# Side-chain changes in a minibinder against UPF0102 protein GXP06_00225

The target is UPF0102 protein GXP06_00225 from Alphaproteobacteria.

Target sequence: MSRANLGAKRRAEAAGRRGELLAGLILSLKGFTIIARRFKAPGGEIDLVAKRGRLLIFVEVKARASLNDALEAVGYANQRRVSDAASMFLAHHPRLAHCDMRYDIIAVSGWRWRHITSAWLDDD

Starting sequence of the 67-residue minibinder: LDEKMKKFLKSMLNGNPEISRKAKEIYESFLKEKGAKSIEELSEEDKVDALIELYEVKEEAKEEEEQ

Predicted starting complex, target first:
Amino acid sequence: MSRANLGAKRRAEAAGRRGELLAGLILSLKGFTIIARRFKAPGGEIDLVAKRGRLLIFVEVKARASLNDALEAVGYANQRRVSDAASMFLAHHPRLAHCDMRYDIIAVSGWRWRHITSAWLDDD
Amino acid sequence: LDEKMKKFLKSMLNGNPEISRKAKEIYESFLKEKGAKSIEELSEEDKVDALIELYEVKEEAKEEEEQ
């Protein structure tokens, strides 16, 4: 009984990793370089940090069984956590502080995806 | 398969020798497993799966360099 639950957890973790890989591929195809993955800070985390020229983006990946579920997973709390983690990331990378910053979401379901640019603005 | 995906595939197969060797092995093994002679014969899902596997090779190579 508990073995079946462990198997389901492993498949869910593999699907989440695949979703992040697909998001990274999508960004790479758009000319971005991935400069950090799963950056963690005390108040939050960022799934991907990517750069294209002077544009620095902080990306949240939402992977679900359907694309609609992934889009519905965009939450108010994630916005603040990503903003807090982005501030910490920039504190560790002062050379990037001159970049234009943007917060994006990539929704993923299997091999389908939607890239939402400028999902929110950074609150001061 | 759009032009950006074709460019990515070519760059993986013809780039850094260590990476291109791994990429060729994975690409050819993936085509053989699916019974395809080229990426154009794959379903859209299989095309994306193949590109994800190649992308993973590139990212693993970056991680090894940073260690």

Every structure and binding effect described here is computed rather than measured.

## Round 1: E44F, Y55V and E63L

All three changes lie in binder helix 3. Glu44 rests against target Trp111, and Glu63 grazes target Arg37. Tyr55 covers target Leu21, Gly24 and Leu25 and hydrogen-bonds to the Gly24 backbone.

In predicted binding, the variant falls far short of the starting design, which remains the current lead. No reliable bound arrangement emerges. Valine lacks tyrosine's reach and hydroxyl, a plausible cause, although the other changes may contribute.

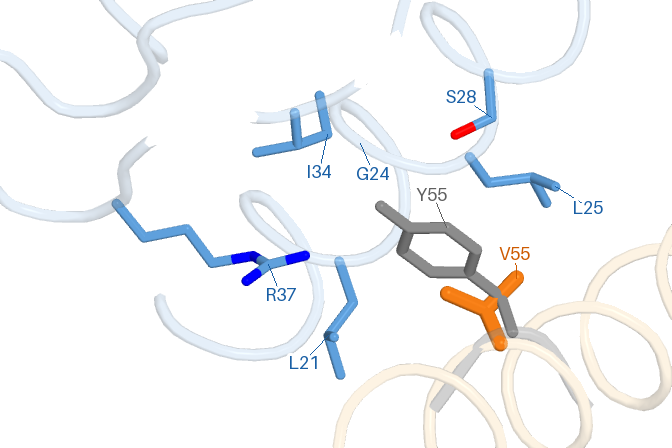
Y55V overlaid on the earlier pose near target Leu21, Gly24 and Leu25, with the old side chain gray, the new one orange and target residues blue. Each close-up shows one of several predicted models, with close polar atoms joined by dashes; the discussion ignores those that don't recur across predictions.

## Round 2: K4R, E45D and D49P

Lys4, in binder helix 1, brushes target Leu29. In helix 3, Glu45 lies against target Trp111 and Asp49 forms a salt bridge with target Arg18.

This binder is predicted to be much looser than the current lead, and its placement is uncertain. Proline removes the charge that pairs with Arg18 and tends to break helices, making D49P the likeliest, though unproven, cause.

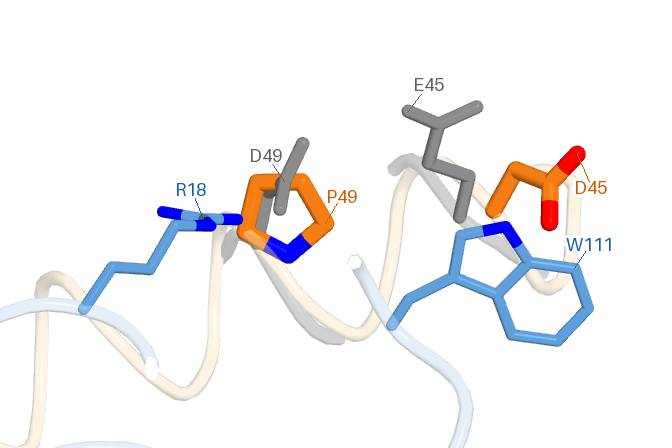
E45D and D49P overlaid on the earlier pose, with target Arg18 and Trp111.

## Round 3: A50V

Ala50 sits in binder helix 3 and makes no lasting contact with the target.

With valine here, the modelled hold on the target is tighter, and the variant becomes the current lead. Val50 has no steady target partner either, so the contacts do not explain the gain. The larger side chain may improve packing within the binder.

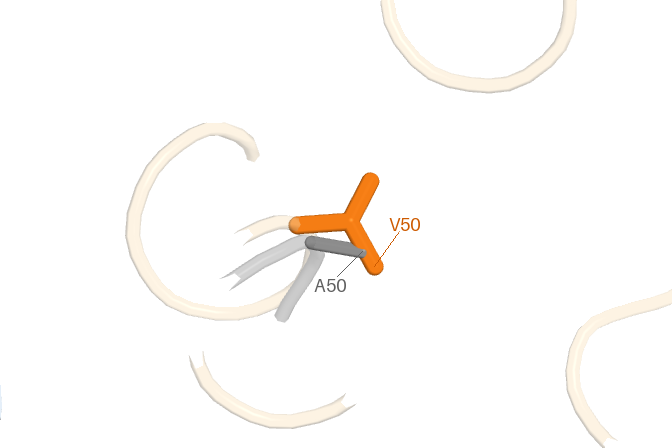
A50V with the old binder overlaid on the new pose and no target residue near enough to draw.

## Round 4: L1A, E25K and V48I

Leu1, at the binder's amino terminus, leans on target Trp113. Glu25 in helix 2 has no persistent target contact, while Val48 in helix 3 meets target Trp111.

Here the changes raise predicted binding, and all three are carried forward. Ala1 gives up the Trp113 contact, Lys25 gains no partner, and Ile48 stays against Trp111. Isoleucine's extra carbon may cover the indole ring better, but the gain belongs to the set as a whole.

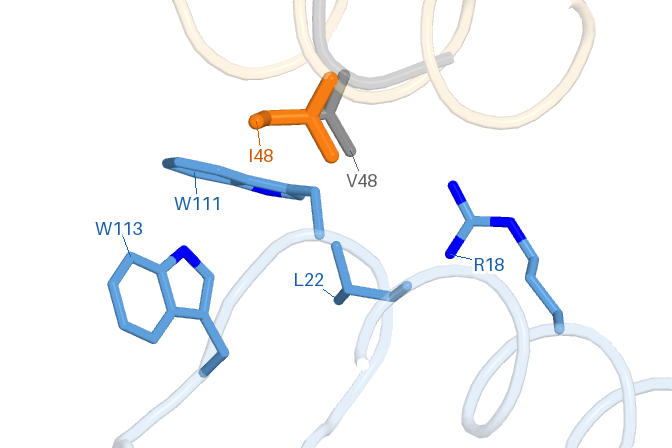
V48I among target Arg18, Leu22, Trp111 and Trp113.

## Round 5: E56A

Glu56, in binder helix 3, forms a salt bridge with target Arg17 and lies along target Leu21.

The binder bearing E56A is predicted to perform far worse than the current lead. Ala56 keeps neither contact. This isolated change suggests that glutamate serves a double purpose, its carboxylate pairing with arginine while its methylene groups shelter the leucine.

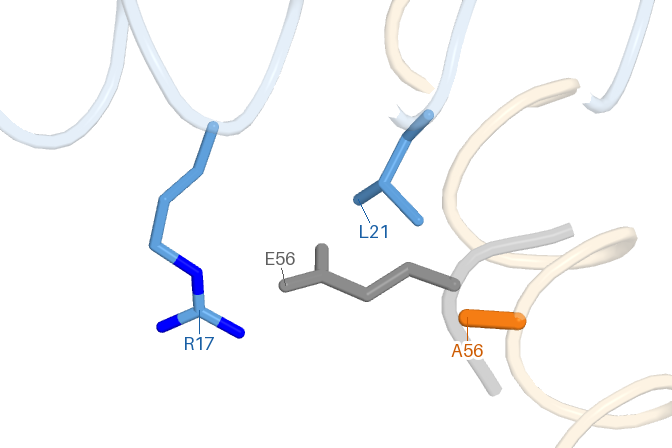
E56A beside target Arg17 and Leu21.

## Round 6: F8Y, Y55H and E66I

Phe8, in binder helix 1, presses against target Leu25 and Leu29. In helix 3, Tyr55 covers target Leu21, Gly24 and Leu25, while Glu66 has no regular partner on the target.

The computed verdict is strongly destabilizing for binding, and the current lead stands. The new contacts cannot be assigned reliably. Histidine, smaller and more polar than tyrosine, may suit the leucine surface poorly, but this round cannot separate the three changes.

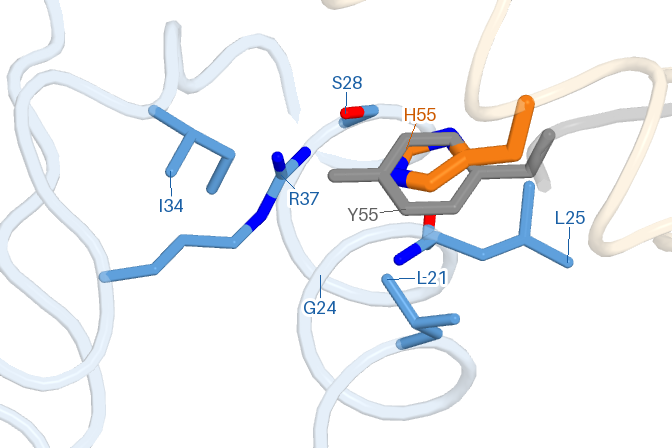
Y55H near target Leu21, Gly24, Leu25 and Ser28.

## Round 7: E44Y, Y55W and E59G

Along binder helix 3, Glu44 touches target Trp111, Tyr55 occupies the patch around target Gly24, and Glu59 forms a salt bridge with target Arg37.

The variant's predicted binding trails the current lead by a wide margin. Tyr44 stays against Trp111 and hydrogen-bonds to its backbone, and binder Glu45 and Asp49 also gain hydrogen bonds to that residue. Trp55 retains the old packing, reaches target Ile34 and Arg37, and hydrogen-bonds to target Ser28. Gly59, however, loses the salt bridge.

Added contacts therefore do not guarantee a better design. The lost charge pair, glycine's weak preference for helices or tryptophan's bulk could outweigh them.

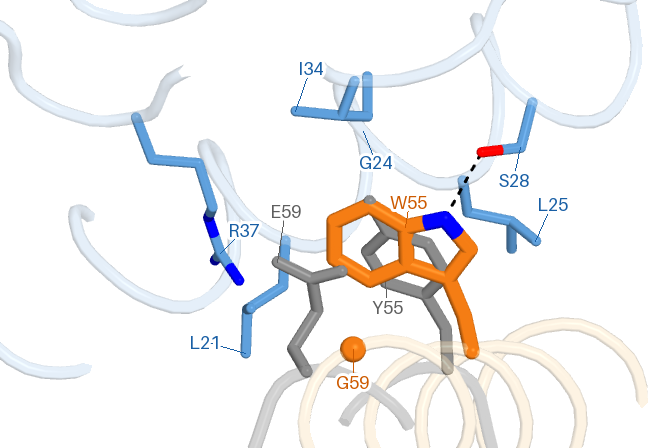
Y55W and E59G with target Leu21, Gly24, Leu25, Ser28, Ile34 and Arg37.

## Round 8: K4R, V57E and K62I

Binder Lys4 makes glancing contact with target Leu29. In helix 3, Val57 has no steady target contact, and Lys62 hydrogen-bonds to the backbone of target Ile34, a strand residue.

Binding is expected to be far looser than with the current lead. Arg4 only skims target Leu29 and Lys30, Glu57 finds no partner, and Ile62 loses the hydrogen bond. That loss may matter, as may a charge at position 57 disturbing the binder's own packing.

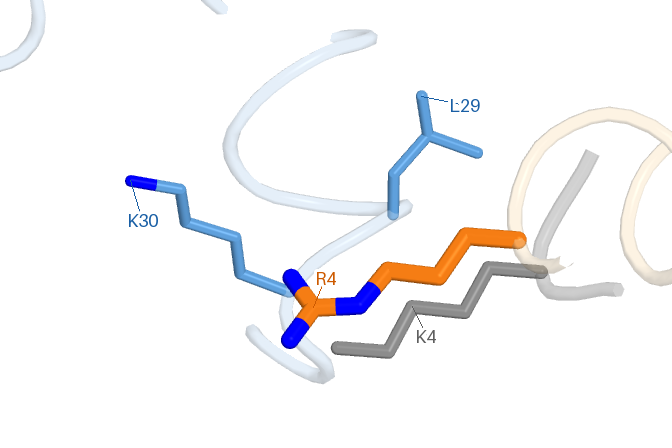
K4R beside target Leu29 and Lys30.

## Round 9: K4F, L51W and Y55F

Binder Lys4 just reaches target Leu29. Leu51, in helix 3, rests on target Leu25, which binder Tyr55 also covers along with target Leu21 and Gly24.

The modelled grip is much weaker than the current lead's, with no dependable pose. Tryptophan may crowd the space around Leu25, and phenylalanine at position 55 removes a hydroxyl, but neither effect is isolated.

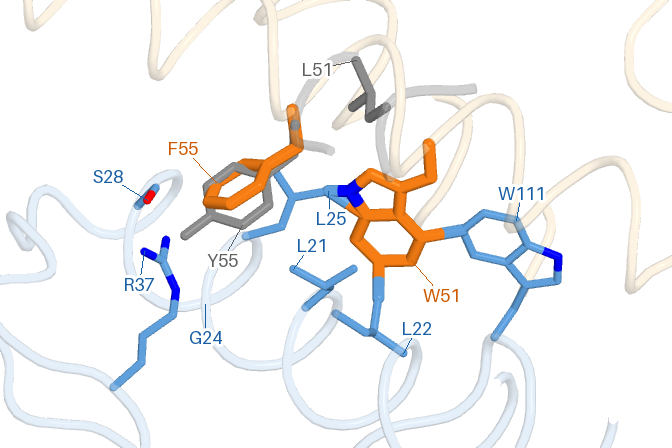
Y55F and L51W near target Leu21, Leu22, Gly24 and Leu25.

## Round 10: F8M

The ring of binder Phe8 lies across target Leu25 and Leu29, one helical turn apart.

Here methionine sharply lowers predicted binding relative to the current lead, and the binder's position becomes uncertain. Since methionine is also hydrophobic, that property alone seems insufficient. A flat, rigid ring probably spans the leucines better than a flexible chain.

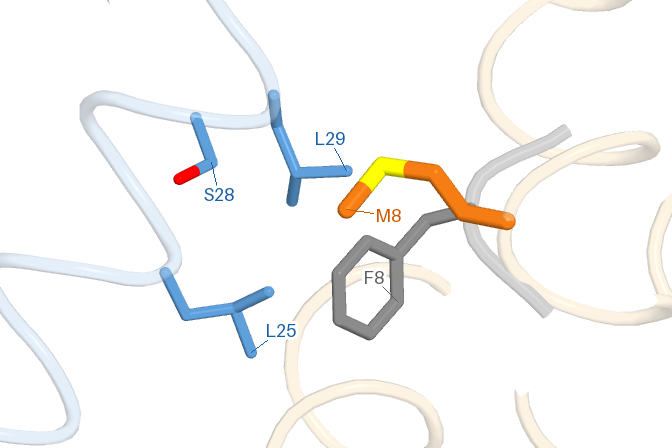
F8M with target Leu25, Ser28 and Leu29.

## Round 11: K4Y, E45L and Y55F

Binder Lys4 grazes target Leu29, Glu45 leans on target Trp111, and Tyr55 lies over target Leu21, Gly24 and Leu25.

The binder bearing these changes is predicted to fare far worse than the current lead, and it cannot be placed with confidence. Y55F is shared with round 9, hinting that the hydroxyl matters, but other changes accompany it both times.

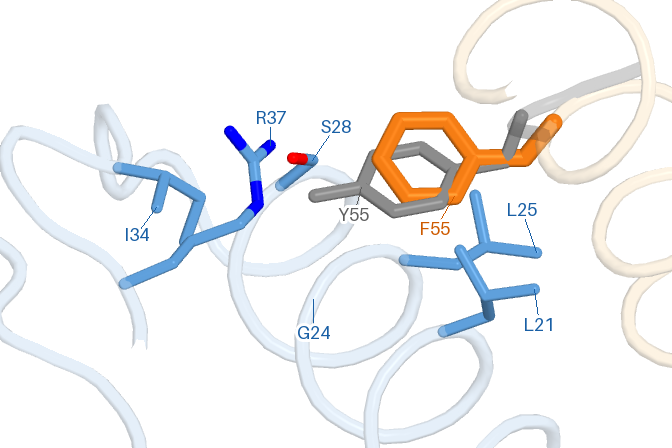
Y55F near target Leu21, Gly24, Leu25 and Ile34.

## Round 12: K4V

Binder Lys4, with its marginal contact to target Leu29, now changes alone.

The change is computed to destabilize binding, though less severely than those just described, and the current lead is kept. Val4 actually packs more fully against Leu29, so the contacts do not account for the loss. Lysine's charge or its greater preference for helices may be worth more than this packing.

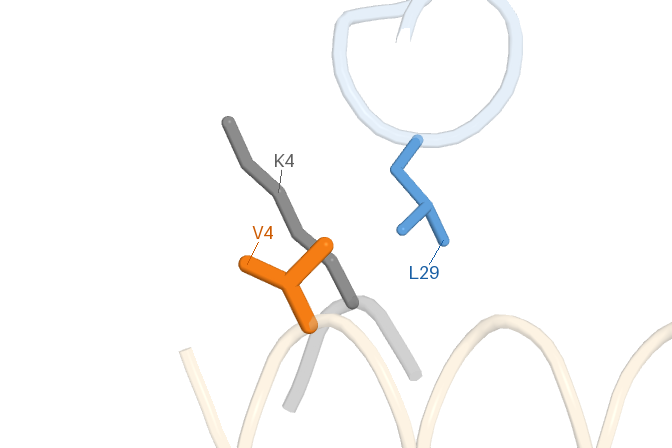
K4V beside target Leu29.

## Round 13: D49F

Asp49, in binder helix 3, pairs its negative charge with target Arg18.

The D49F variant's predicted binding is far below the current lead's, and no trustworthy pose results. Phenylalanine cannot form the salt bridge and needs much more room. Together with the proline variant of round 2, this suggests that a small acidic residue suits the site.

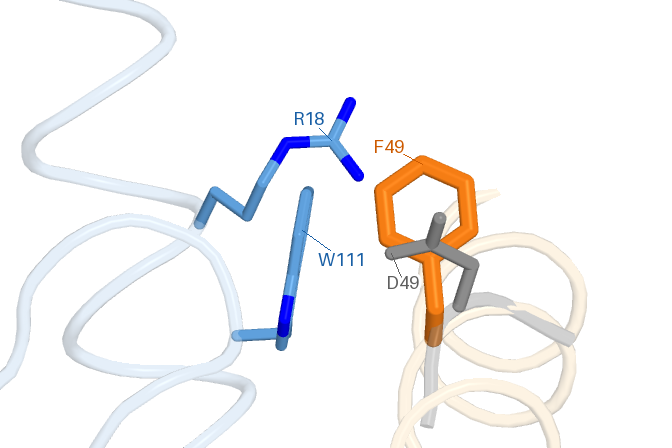
D49F with target Arg18 and Trp111.

## Round 14: I52F

Ile52 lies midway along the binding face of helix 3, nestled among target Arg18, Leu21 and Leu22.

This binder is expected to be much looser than the current lead. Its contacts cannot be determined with confidence. The site probably fits a compact aliphatic side chain, and a rigid ring could push the binder and target helices apart.

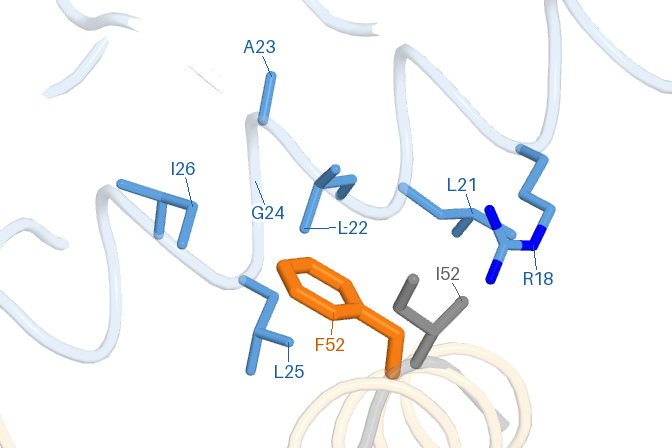
I52F overlaid on the earlier pose, near target Arg18, Leu21, Leu22 and Leu25.

## Round 15: L51F

Binder Leu51 sits against target Leu25, which binder Phe8 and Tyr55 also touch.

With phenylalanine here, the predicted hold is far looser than the current lead's. Phe51 contacts target Leu25 and Leu29, but the binder adopts a different pose. The ring may be too large for the original arrangement around Leu25.

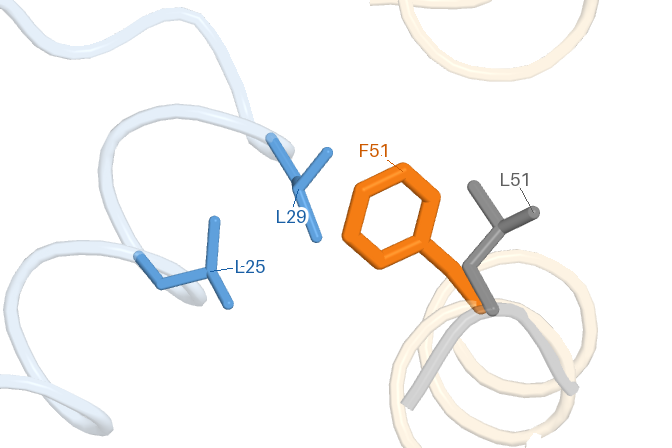
L51F with target Leu25 and Leu29, the old binder overlaid on the new pose.

## Round 16: Y55I

Binder Tyr55, spanning target Leu21, Gly24 and Leu25, is replaced on its own.

Here isoleucine greatly reduces computed binding, and the current lead is retained. The binder docks differently, with Ile55 against target Trp111. Having no side chain, Gly24 probably leaves a shallow hollow that tyrosine fills and a short, branched residue cannot. Every earlier variant replacing Tyr55 also fares poorly, consistent with a specific fit.

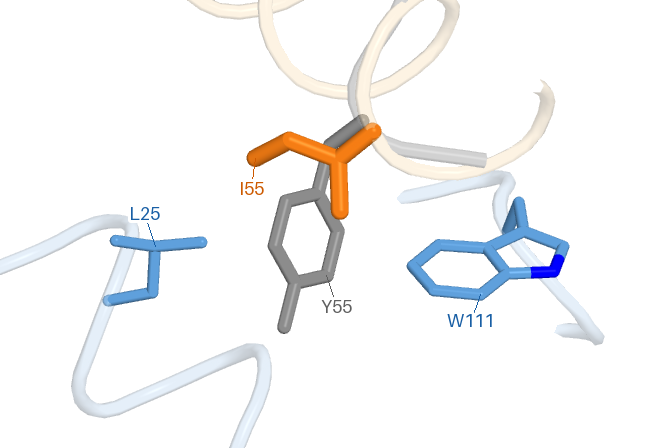
Y55I with target Leu25 and Trp111, the old binder overlaid on the new pose.

## Round 17: F8Y

This change adds a hydroxyl to binder Phe8, whose ring rests on target Leu25 and Leu29.

The binder bearing F8Y is predicted to outperform the current lead and takes its place. Tyr8 keeps the leucine contacts and also reaches target Ser28. Elsewhere, binder Met5 gains packing against Leu29, while binder Glu45 makes a backbone hydrogen bond with target Trp111, to which binder Asp49 also hydrogen-bonds.

Tyrosine preserves the ring that methionine lacks and offers a polar tip near serine, which may help seat the whole binder. The loss in round 6 therefore probably arises from the accompanying changes, or from the combination.

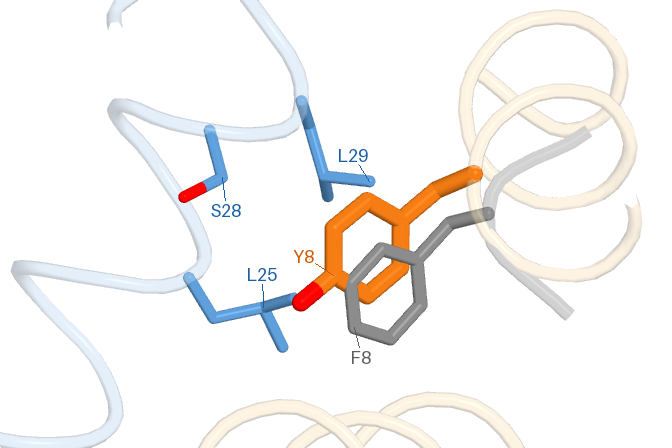
F8Y with target Leu25, Ser28 and Leu29.

## Round 18: L51F

The change of round 15 is now made in the binder carrying Tyr8, where Leu51 still rests on target Leu25.

The predicted effect is strongly destabilizing for binding, so the current lead stands. Phe51 remains against Leu25, but binder Glu45 and Asp49 lose their hydrogen bonds to target Trp111, and binder Tyr55 loses contact with target Ile34. In both backgrounds, extra bulk here appears to disturb the wider interface.

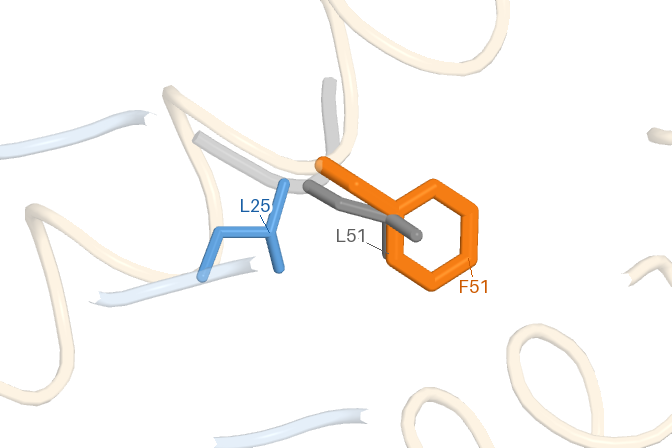
L51F beside target Leu25.

## The resulting design: L1A, F8Y, E25K, V48I and A50V

The best design overall is that of round 17. It is predicted to bind far better than the starting design, and its interface is modelled with confidence.

Final sequence: ADEKMKKYLKSMLNGNPEISRKAKKIYESFLKEKGAKSIEELSEEDKIDVLIELYEVKEEAKEEEEQ

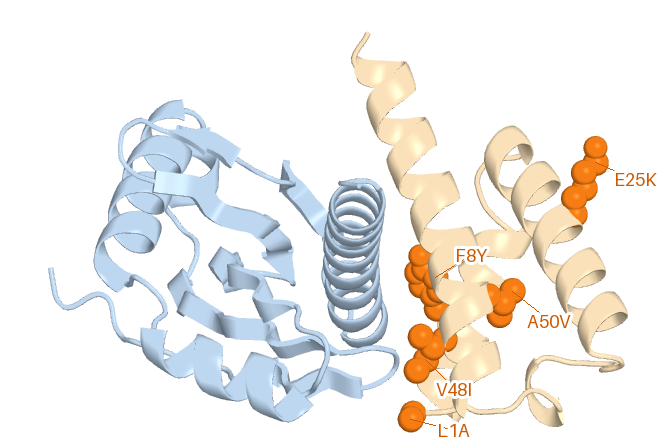
The whole final complex, with the target pale blue, the binder pale orange and side chains that differ from the start as orange spheres.

## What this target wants from a binder

The predictions favor a closely fitted hydrophobic center over target Leu21, Leu22, Gly24, Leu25 and Leu29. On the binder, this means an aromatic ring at position 8, preferably tyrosine, another tyrosine at 55, and aliphatic Leu51 and Ile52. At the flanks, binder Met5 meets Leu29, and binder Glu45 and Ile48 meet target Trp111. Valine is favored over alanine at position 50 despite lacking steady target contact.

Around this center, the predictions favor acidic residues facing the target's arginines: Asp49 with Arg18, Glu56 with Arg17, and Glu59 and Glu63 with Arg37. Single changes support the first two pairings. The Arg37 pairings are less well tested, as is the hydrogen bond from binder Lys62 to the backbone of target Ile34.

The predictions argue against bulky rings at binder positions 49, 51 and 52, removing the ring at 8 or 55, trimming Glu56 to alanine, and placing valine at 4. Proline and glycine in helix 3 are also suspect, though seen only in combinations. Overall, they favor small additions that preserve the existing fit and charge pairs.